Mutating a nanobody against an acyl carrier protein

The surface covered by the nanobody was a largely helical patch on an actinomycete acyl carrier protein, with exposed aliphatic side chains bordered by acidic ones. All structures and binding effects described here were computed rather than measured.

Target sequence: MPVADRLHSVFVTALELVPDDDVEHLQHRDHPRWDSLGHLALVVAIEDEFEVELTSDQLIGISSFAAALSTLRELGVRD

Starting nanobody: EVQLVESGGGVVQPGGSLRLSCVASRITRRLKLMAWYRQTPGNQRDWLATILTSGFKLYADSVKGRFTVSRDNAKNTVYLQMNSLRPEDTALYYCRDMQYDYWGQGTLVTVSS

This is the structural model for those sequences.
């Protein structure tokens, strides 16, 4: 299963998103469910799904779906 | 199954300090996302602070600057240092594993002269 599809599912589950939410265009703090607490829940869910540990800088840098995907690829996560 | 036990509550005068502890036992996985909440009678539990395994921390605006969350991963313990306590801080304080939604039993803090 592609990394992007797995990540999409993680966003939907961790942020409790609905079908109308456009995951690829979400921004941290622009969506009511992607607040500071939602962000921490999302980061932990990403770590669990992909078996990675994120640094504080990487945690802060994940401000969008594209940024999260880029971070995973820098960590060597492949499909 | 994880068990969470809070301690350190008690009676303290306004302006005083308390340190709460939350000890986790029967651990089968890392407790990555730990939090403190409090509850007054007739109200919902209010989020206060969250801490990750890495030590990354978030605080509610109502307690920022007065409360400090910390953790000792070797002891599977999370702490809440509460300074400059006020009567409105009187509540039952809970720790929570936010990832798997486990709660402790709570520890009572009373701020009264």
């Amino acid at each position: 299963m592609p990394v992007a599809d797995r990540l999409h599912s993680v966003f939907v589950t961790a942020l409790e998103l609905v079908p109308d939410d456009d995951v690829e265009h979400l921004q941290h703090r622009d969506h009511p469910r992607w607040d500071s607490l939602g962000h921490l829940a999302l980061v932990v869910a990403i770590e669990d799904e992909f078996e990675v540990e994120l640094t504080s800088d990487q945690l802060i840098g994940i401000s969008s779906f594209a940024a999260a995907l880029s971070t995973l690829r820098e960590l060597g996560v492949r499909d | 199954e994880v068990q969470l036990v809070e301690s350190g509550g008690g009676v303290v005068q306004p302006g005083g300090s308390l340190r709460l502890s939350c000890v986790a036992s029967r651990i089968t996985r890392r407790l990555k996302l730990m939090a403190w909440y409090r509850q007054t009678p007739g109200n919902q539990r209010d989020w206060l602070a969250t801490i990750l395994t890495s030590g990354f921390k978030l605080y509610a605006d109502s307690v920022k600057g007065r409360f400090t969350v910390s953790r000792d991963n070797a002891k599977n313990t999370v702490y809440l240092q509460m300074n400059s306590l006020r009567p409105e801080d009187t509540a039952l304080y809970y720790c929570r594993d936010m990832q798997y939604d486990y709660w402790g039993q709570g520890t009572l803090v009373t701020v009264s002269s």

Residues are numbered sequentially along each chain, not by an antibody scheme. Initially, the binder's CDR1 lay against target Leu40, Ala41 and Val44 and formed salt bridges to Glu47, Asp48 and Glu53. CDR2 gathered around target Leu40, CDR3 reached target Leu37, Val44 and Asp48, and framework Trp47 also met target Leu37. Each step mutated the working design, meaning the best binder up to that point.

1. Ser54Asn+Phe56Tyr+Lys57Pro altered CDR2, where Phe56 rested on target Leu40 and Leu59 and the other two residues had no steady contact. The variant was predicted to gain affinity and became the working design. Asn54 hydrogen-bonded to target Ser56 and Tyr56 additionally reached target Ile60, although binder Lys32 lost its salt bridge to target Glu47. The wider CDR2 footprint may explain the gain, but no single mutation could be credited.

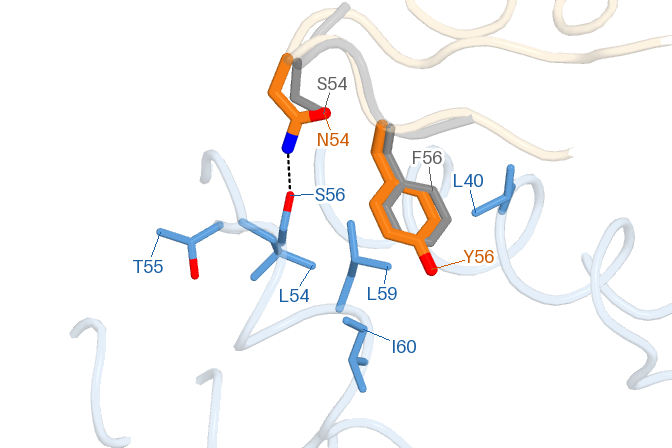
Phe56Tyr and Ser54Asn near target Leu40, Ser56, Leu59 and Ile60, with old side chains gray, new ones orange and target residues blue. These views use one predicted model apiece and draw its polar contacts as dashes; the discussion ignores those that don't recur across predictions.

2. Lys32Tyr+Tyr56Thr+Met98Leu involved all three loops. Lys32 touched target Val44 and paired with Asp48, Tyr56 covered target Leu40, Leu59 and Ile60, and Met98 met target Leu37. Computationally, this binder bound very unfavorably compared with the working design, and it could not be placed reliably. Losing both a charge pair and an aromatic ring was a plausible cause.

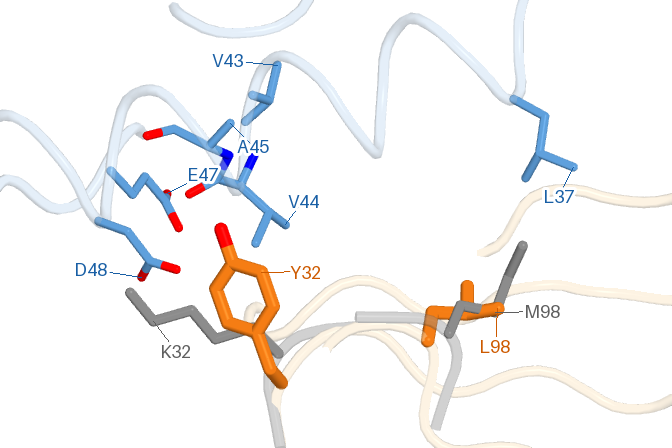
Lys32Tyr and Met98Leu, overlaid on the earlier pose near target Leu37, Val44 and Asp48.

3. Thr50Arg+Leu52Tyr enlarged two CDR2 residues that lay against target Leu40. Set against the working design, the variant's predicted binding was far inferior. No dependable complex emerged. The larger side chains probably crowded the leucine, and arginine would have brought a charge onto a nonpolar surface.

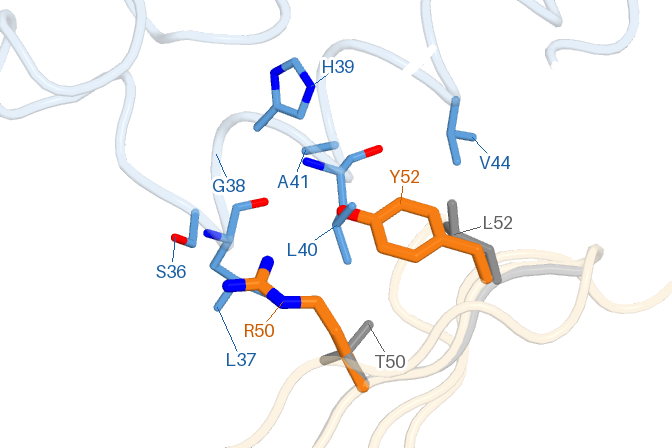
Thr50Arg and Leu52Tyr, overlaid on the earlier pose near target Leu37, Leu40 and Val44.

4. Gln99Ile replaced a CDR3 residue that touched target Val44 and hydrogen-bonded to Asp48. The variant lost much of its predicted affinity, and its position on the target was uncertain. Isoleucine's branched, nonpolar side chain cannot donate a hydrogen bond, suggesting that the glutamine amide mattered beside the acid.

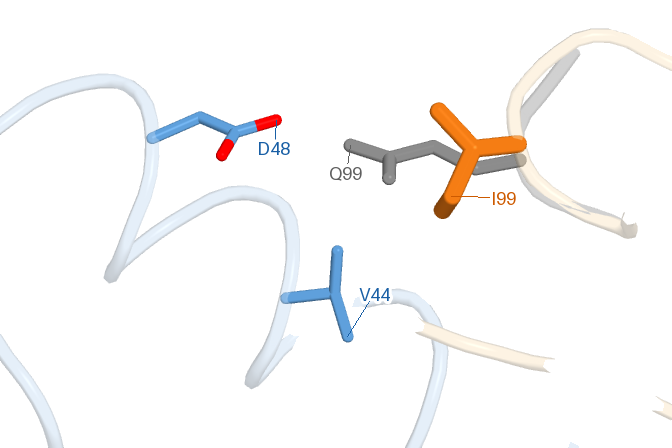
Gln99Ile, overlaid on the earlier pose beside target Val44 and Asp48.

5. Lys32Arg+Tyr56Phe exchanged the lysine at target Val44 and Asp48 and the tyrosine over target Leu40, Leu59 and Ile60. In the computation, this binder compared unfavorably with the working design. Arg32 bridged to both target Glu47 and Asp48, and Phe56 kept the ring's contacts while adding target Ser56. However, binder Leu33 left target Ala41, and binder Asn54 lost its hydrogen bond. These losses may have outweighed the added salt bridge.

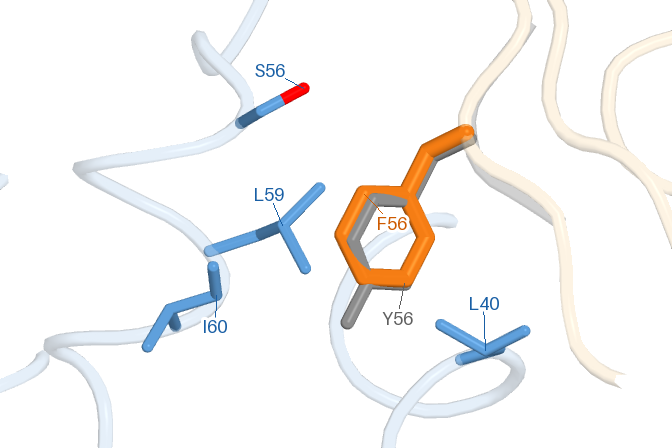
Tyr56Phe beside target Leu40, Ser56, Leu59 and Ile60.

6. Leu33Phe+Asn54Thr+Tyr100Phe changed a residue in each loop. Leu33 sat on target Leu40, Ala41 and Val44, Asn54 bonded to target Ser56, and Tyr100 grazed target Asp48. Modelled binding was far inferior to that of the working design, with no trustworthy arrangement of the complex. Phenylalanine may have been too bulky at position 33, though its effect was not isolated.

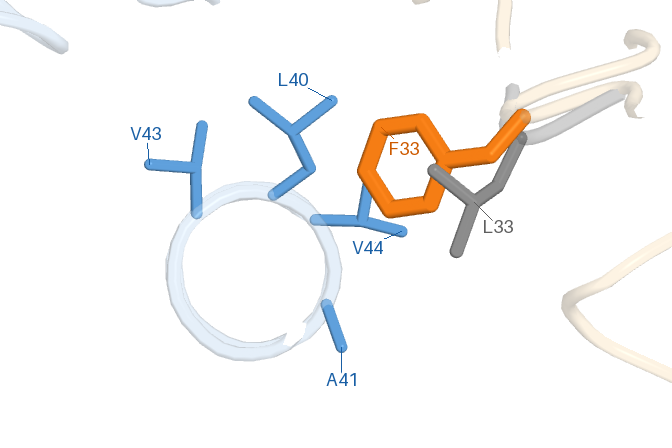
Leu33Phe, overlaid on the earlier pose near target Leu40, Ala41 and Val44.

7. Lys32Trp+Gln99His put rings in place of two residues that each touched target Val44 and made a polar interaction with Asp48. Predicted affinity fell steeply, and the binding geometry was unresolved. Neither ring was likely to reproduce the way the flexible lysine and glutamine reached the aspartate.

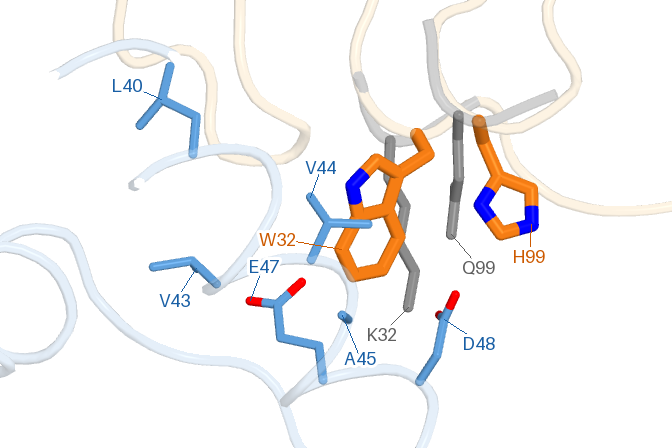
Lys32Trp and Gln99His, overlaid on the earlier pose near target Val44, Glu47 and Asp48.

8. Thr53Arg changed a CDR2 residue that had no steady contact with the target. Computationally, the binder carrying it bound more favorably than the working design, and the mutation was kept. Arg53 made no steady contact either, so contacts did not explain the gain. Longer-range attraction to the target's acidic residues was one possibility.

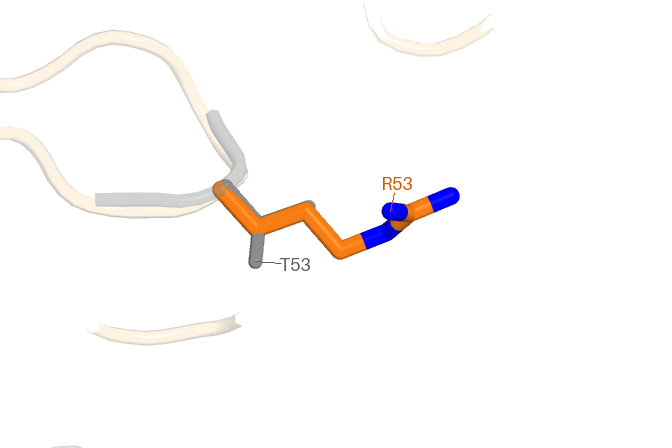
Thr53Arg in the binder, with no target residue near enough to be drawn.

9. Leu58Gly removed a CDR2 side chain that lay across target Ser36, Leu37 and Leu40. Against the working design, predicted binding proved far inferior. Gly58 only brushed target Leu40. Stripping away the whole side chain probably cost packing and may have loosened the backbone.

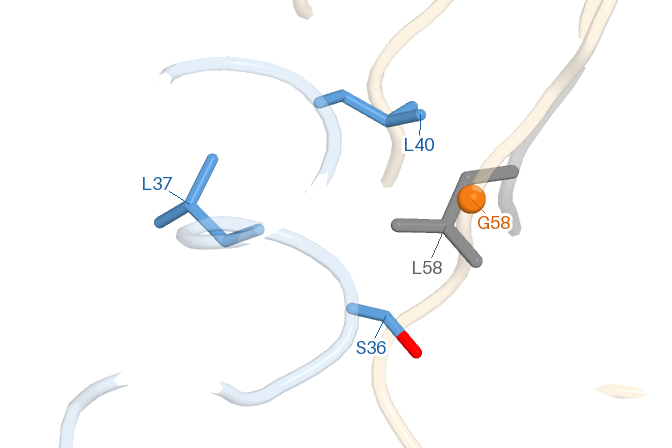
Leu58Gly beside target Ser36, Leu37 and Leu40.

10. Arg30Thr+Leu33Pro+Leu52Ser replaced the arginine paired with target Glu53 and two leucines on target Leu40, of which Leu33 also met target Ala41 and Val44. The variant suffered a large loss of computed affinity and had no reliable placement. The missing salt bridge, reduced hydrophobic cover and a proline constraint in CDR1 could each have contributed.

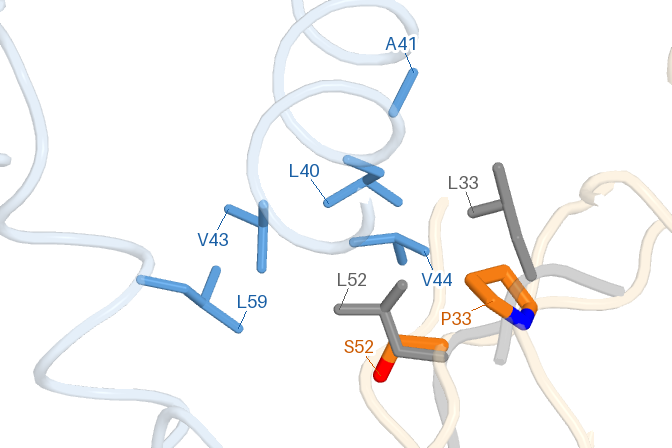
Leu33Pro and Leu52Ser, overlaid on the earlier pose near target Leu40, Ala41 and Val44.

11. Thr50Ala+Leu58Ala shortened two CDR2 residues. Both then contacted target Leu37 and Leu40, and Leu58 also met target Ser36. This binder was computed to bind more favorably than the working design and replaced it. Ala50 only grazed the two target leucines, Ala58 retained target Ser36 and Leu40, and binder Leu33 lost contact with target Val44. Smaller side chains may have let the helix settle better, with Ala58 preserving packing that glycine could not supply.

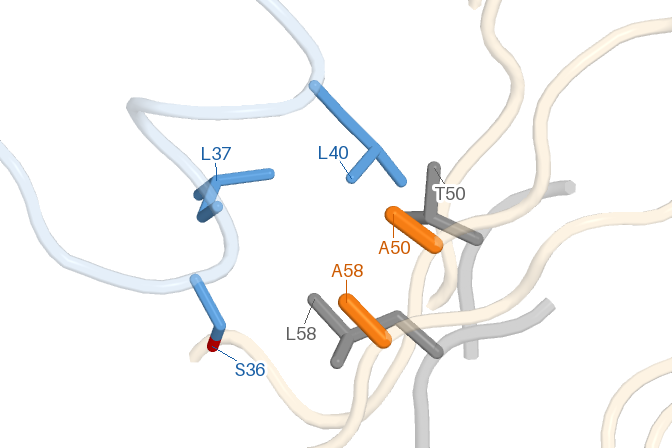
Thr50Ala and Leu58Ala beside target Ser36, Leu37 and Leu40.

12. Ala50Ile enlarged the alanine that lightly touched target Leu37 and Leu40. Set against the working design, its modelled binding was inferior. Ile50 pressed against both leucines, and binder Leu33 regained target Val44. The added contact brought no benefit, perhaps because a branched side chain took up room needed by the target helix.

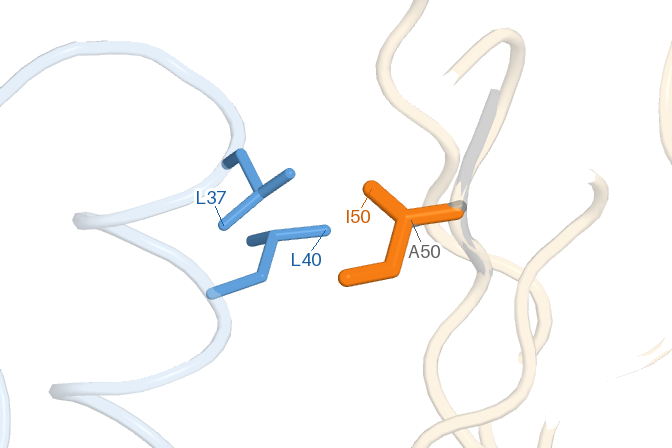
Ala50Ile beside target Leu37 and Leu40.

13. Ala58Leu restored leucine where alanine met target Ser36 and Leu40. The variant was predicted to lose a great deal of affinity, even though Leu58 recovered contact with target Leu37. This reversal isolated the value of Ala58 when position 50 was also alanine. Together with step 9, it suggested that a methyl group gave enough packing without crowding, although glycine had been tested only alongside Thr50.

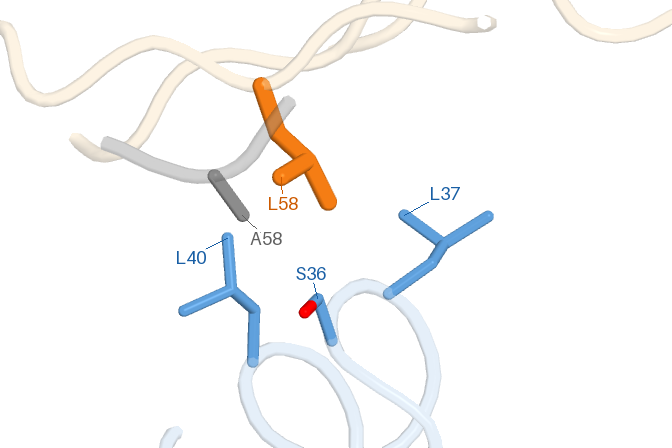
Ala58Leu beside target Ser36, Leu37 and Leu40.

14. Ile51Arg+Leu52Phe changed CDR2 neighbors, the first skimming target Leu40 and the second resting on it. Computationally, this binder bound far less favorably than the working design. Arg51 had no steady contact, while Phe52 spread over target Leu40, Val43, Val44 and Leu59. Binder Lys32 and Arg53 gained salt bridges to target Glu47, and binder Leu33 regained target Val44, but Lys32 lost that valine and binder Ala58 lost target Leu40. The ring may have shifted the interface, or Arg51 may have disturbed the loop; the contacts alone did not account for the loss.

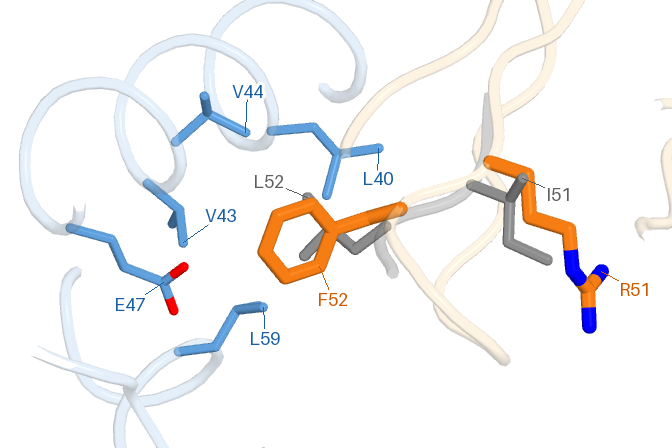
Ile51Arg and Leu52Phe near target Leu40, Val43, Val44, Glu47 and Leu59.

15. Lys32Ser+Ala50Leu+Met98Asp replaced the lysine at target Val44 and Asp48, the alanine near target Leu37 and Leu40, and the methionine on target Leu37. Predicted binding was far inferior to the working design's, and no convincing complex formed. Likely causes included the lost salt bridge, bulk at position 50 and a carboxylate facing a leucine.

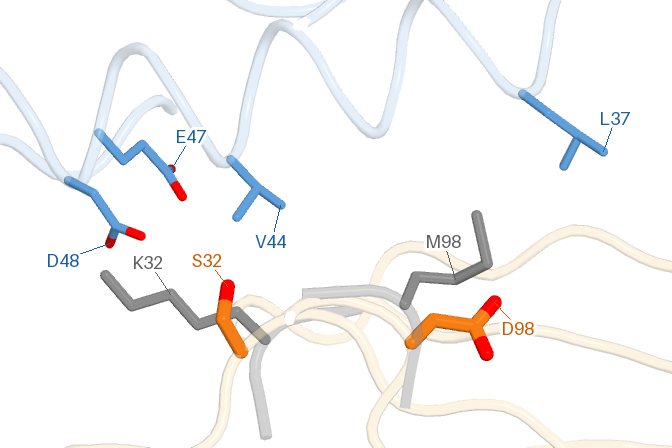
Lys32Ser and Met98Asp near target Leu37, Val44, Glu47 and Asp48.

16. Tyr56Phe removed the hydroxyl from the ring covering target Leu40, Leu59 and Ile60. The variant roughly kept its predicted affinity, and the working design retained tyrosine. Phe56 made the same contacts, so the hydroxyl appeared dispensable. This pointed to Lys32Arg as the likelier liability in step 5, although the background had since changed.

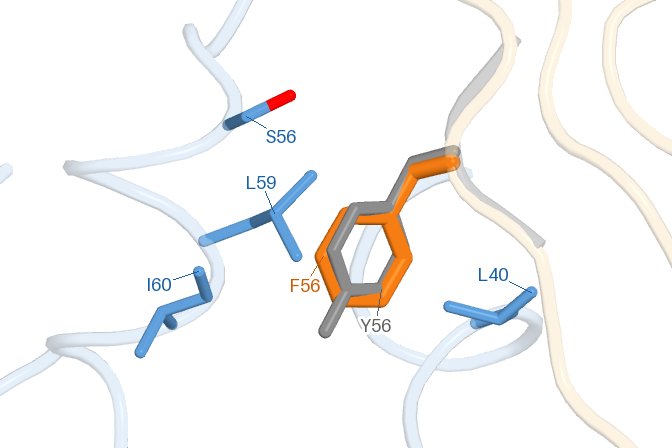
Tyr56Phe with target Leu40, Ser56, Leu59 and Ile60.

The best design came from step 11. It carried Thr50Ala+Thr53Arg+Ser54Asn+Phe56Tyr+Lys57Pro+Leu58Ala, all in CDR2, and was predicted to bind far better than the starting nanobody, through a confidently modelled interface.

Final nanobody: EVQLVESGGGVVQPGGSLRLSCVASRITRRLKLMAWYRQTPGNQRDWLAAILRNGYPAYADSVKGRFTVSRDNAKNTVYLQMNSLRPEDTALYYCRDMQYDYWGQGTLVTVSS

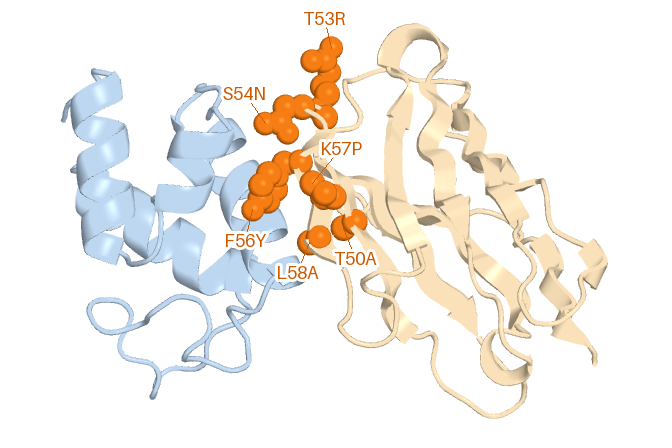
The final complex, with the target pale blue, the binder pale orange and side chains that differ from the start as orange spheres.

The predictions favored a binder that covered target Leu37, Leu40 and their neighbors with suitably sized hydrophobic groups: leucines at 33 and 52, Trp47, Met98, and either tyrosine or phenylalanine at 56. Of these, Trp47 was never varied, and 33, 52 and 98 changed only in combinations. At the acidic border they favored Arg30 facing target Glu53, and Lys32 and Gln99 facing target Asp48, with the most direct evidence for Gln99. Alanine was preferred at 50 and 58, and arginine at 53 despite its lack of steady contact. The predictions argued against bulk at 50 or 58, glycine at 58, removal of the polar partners of target Asp48 and, less certainly, aromatic rings at 33 or 52.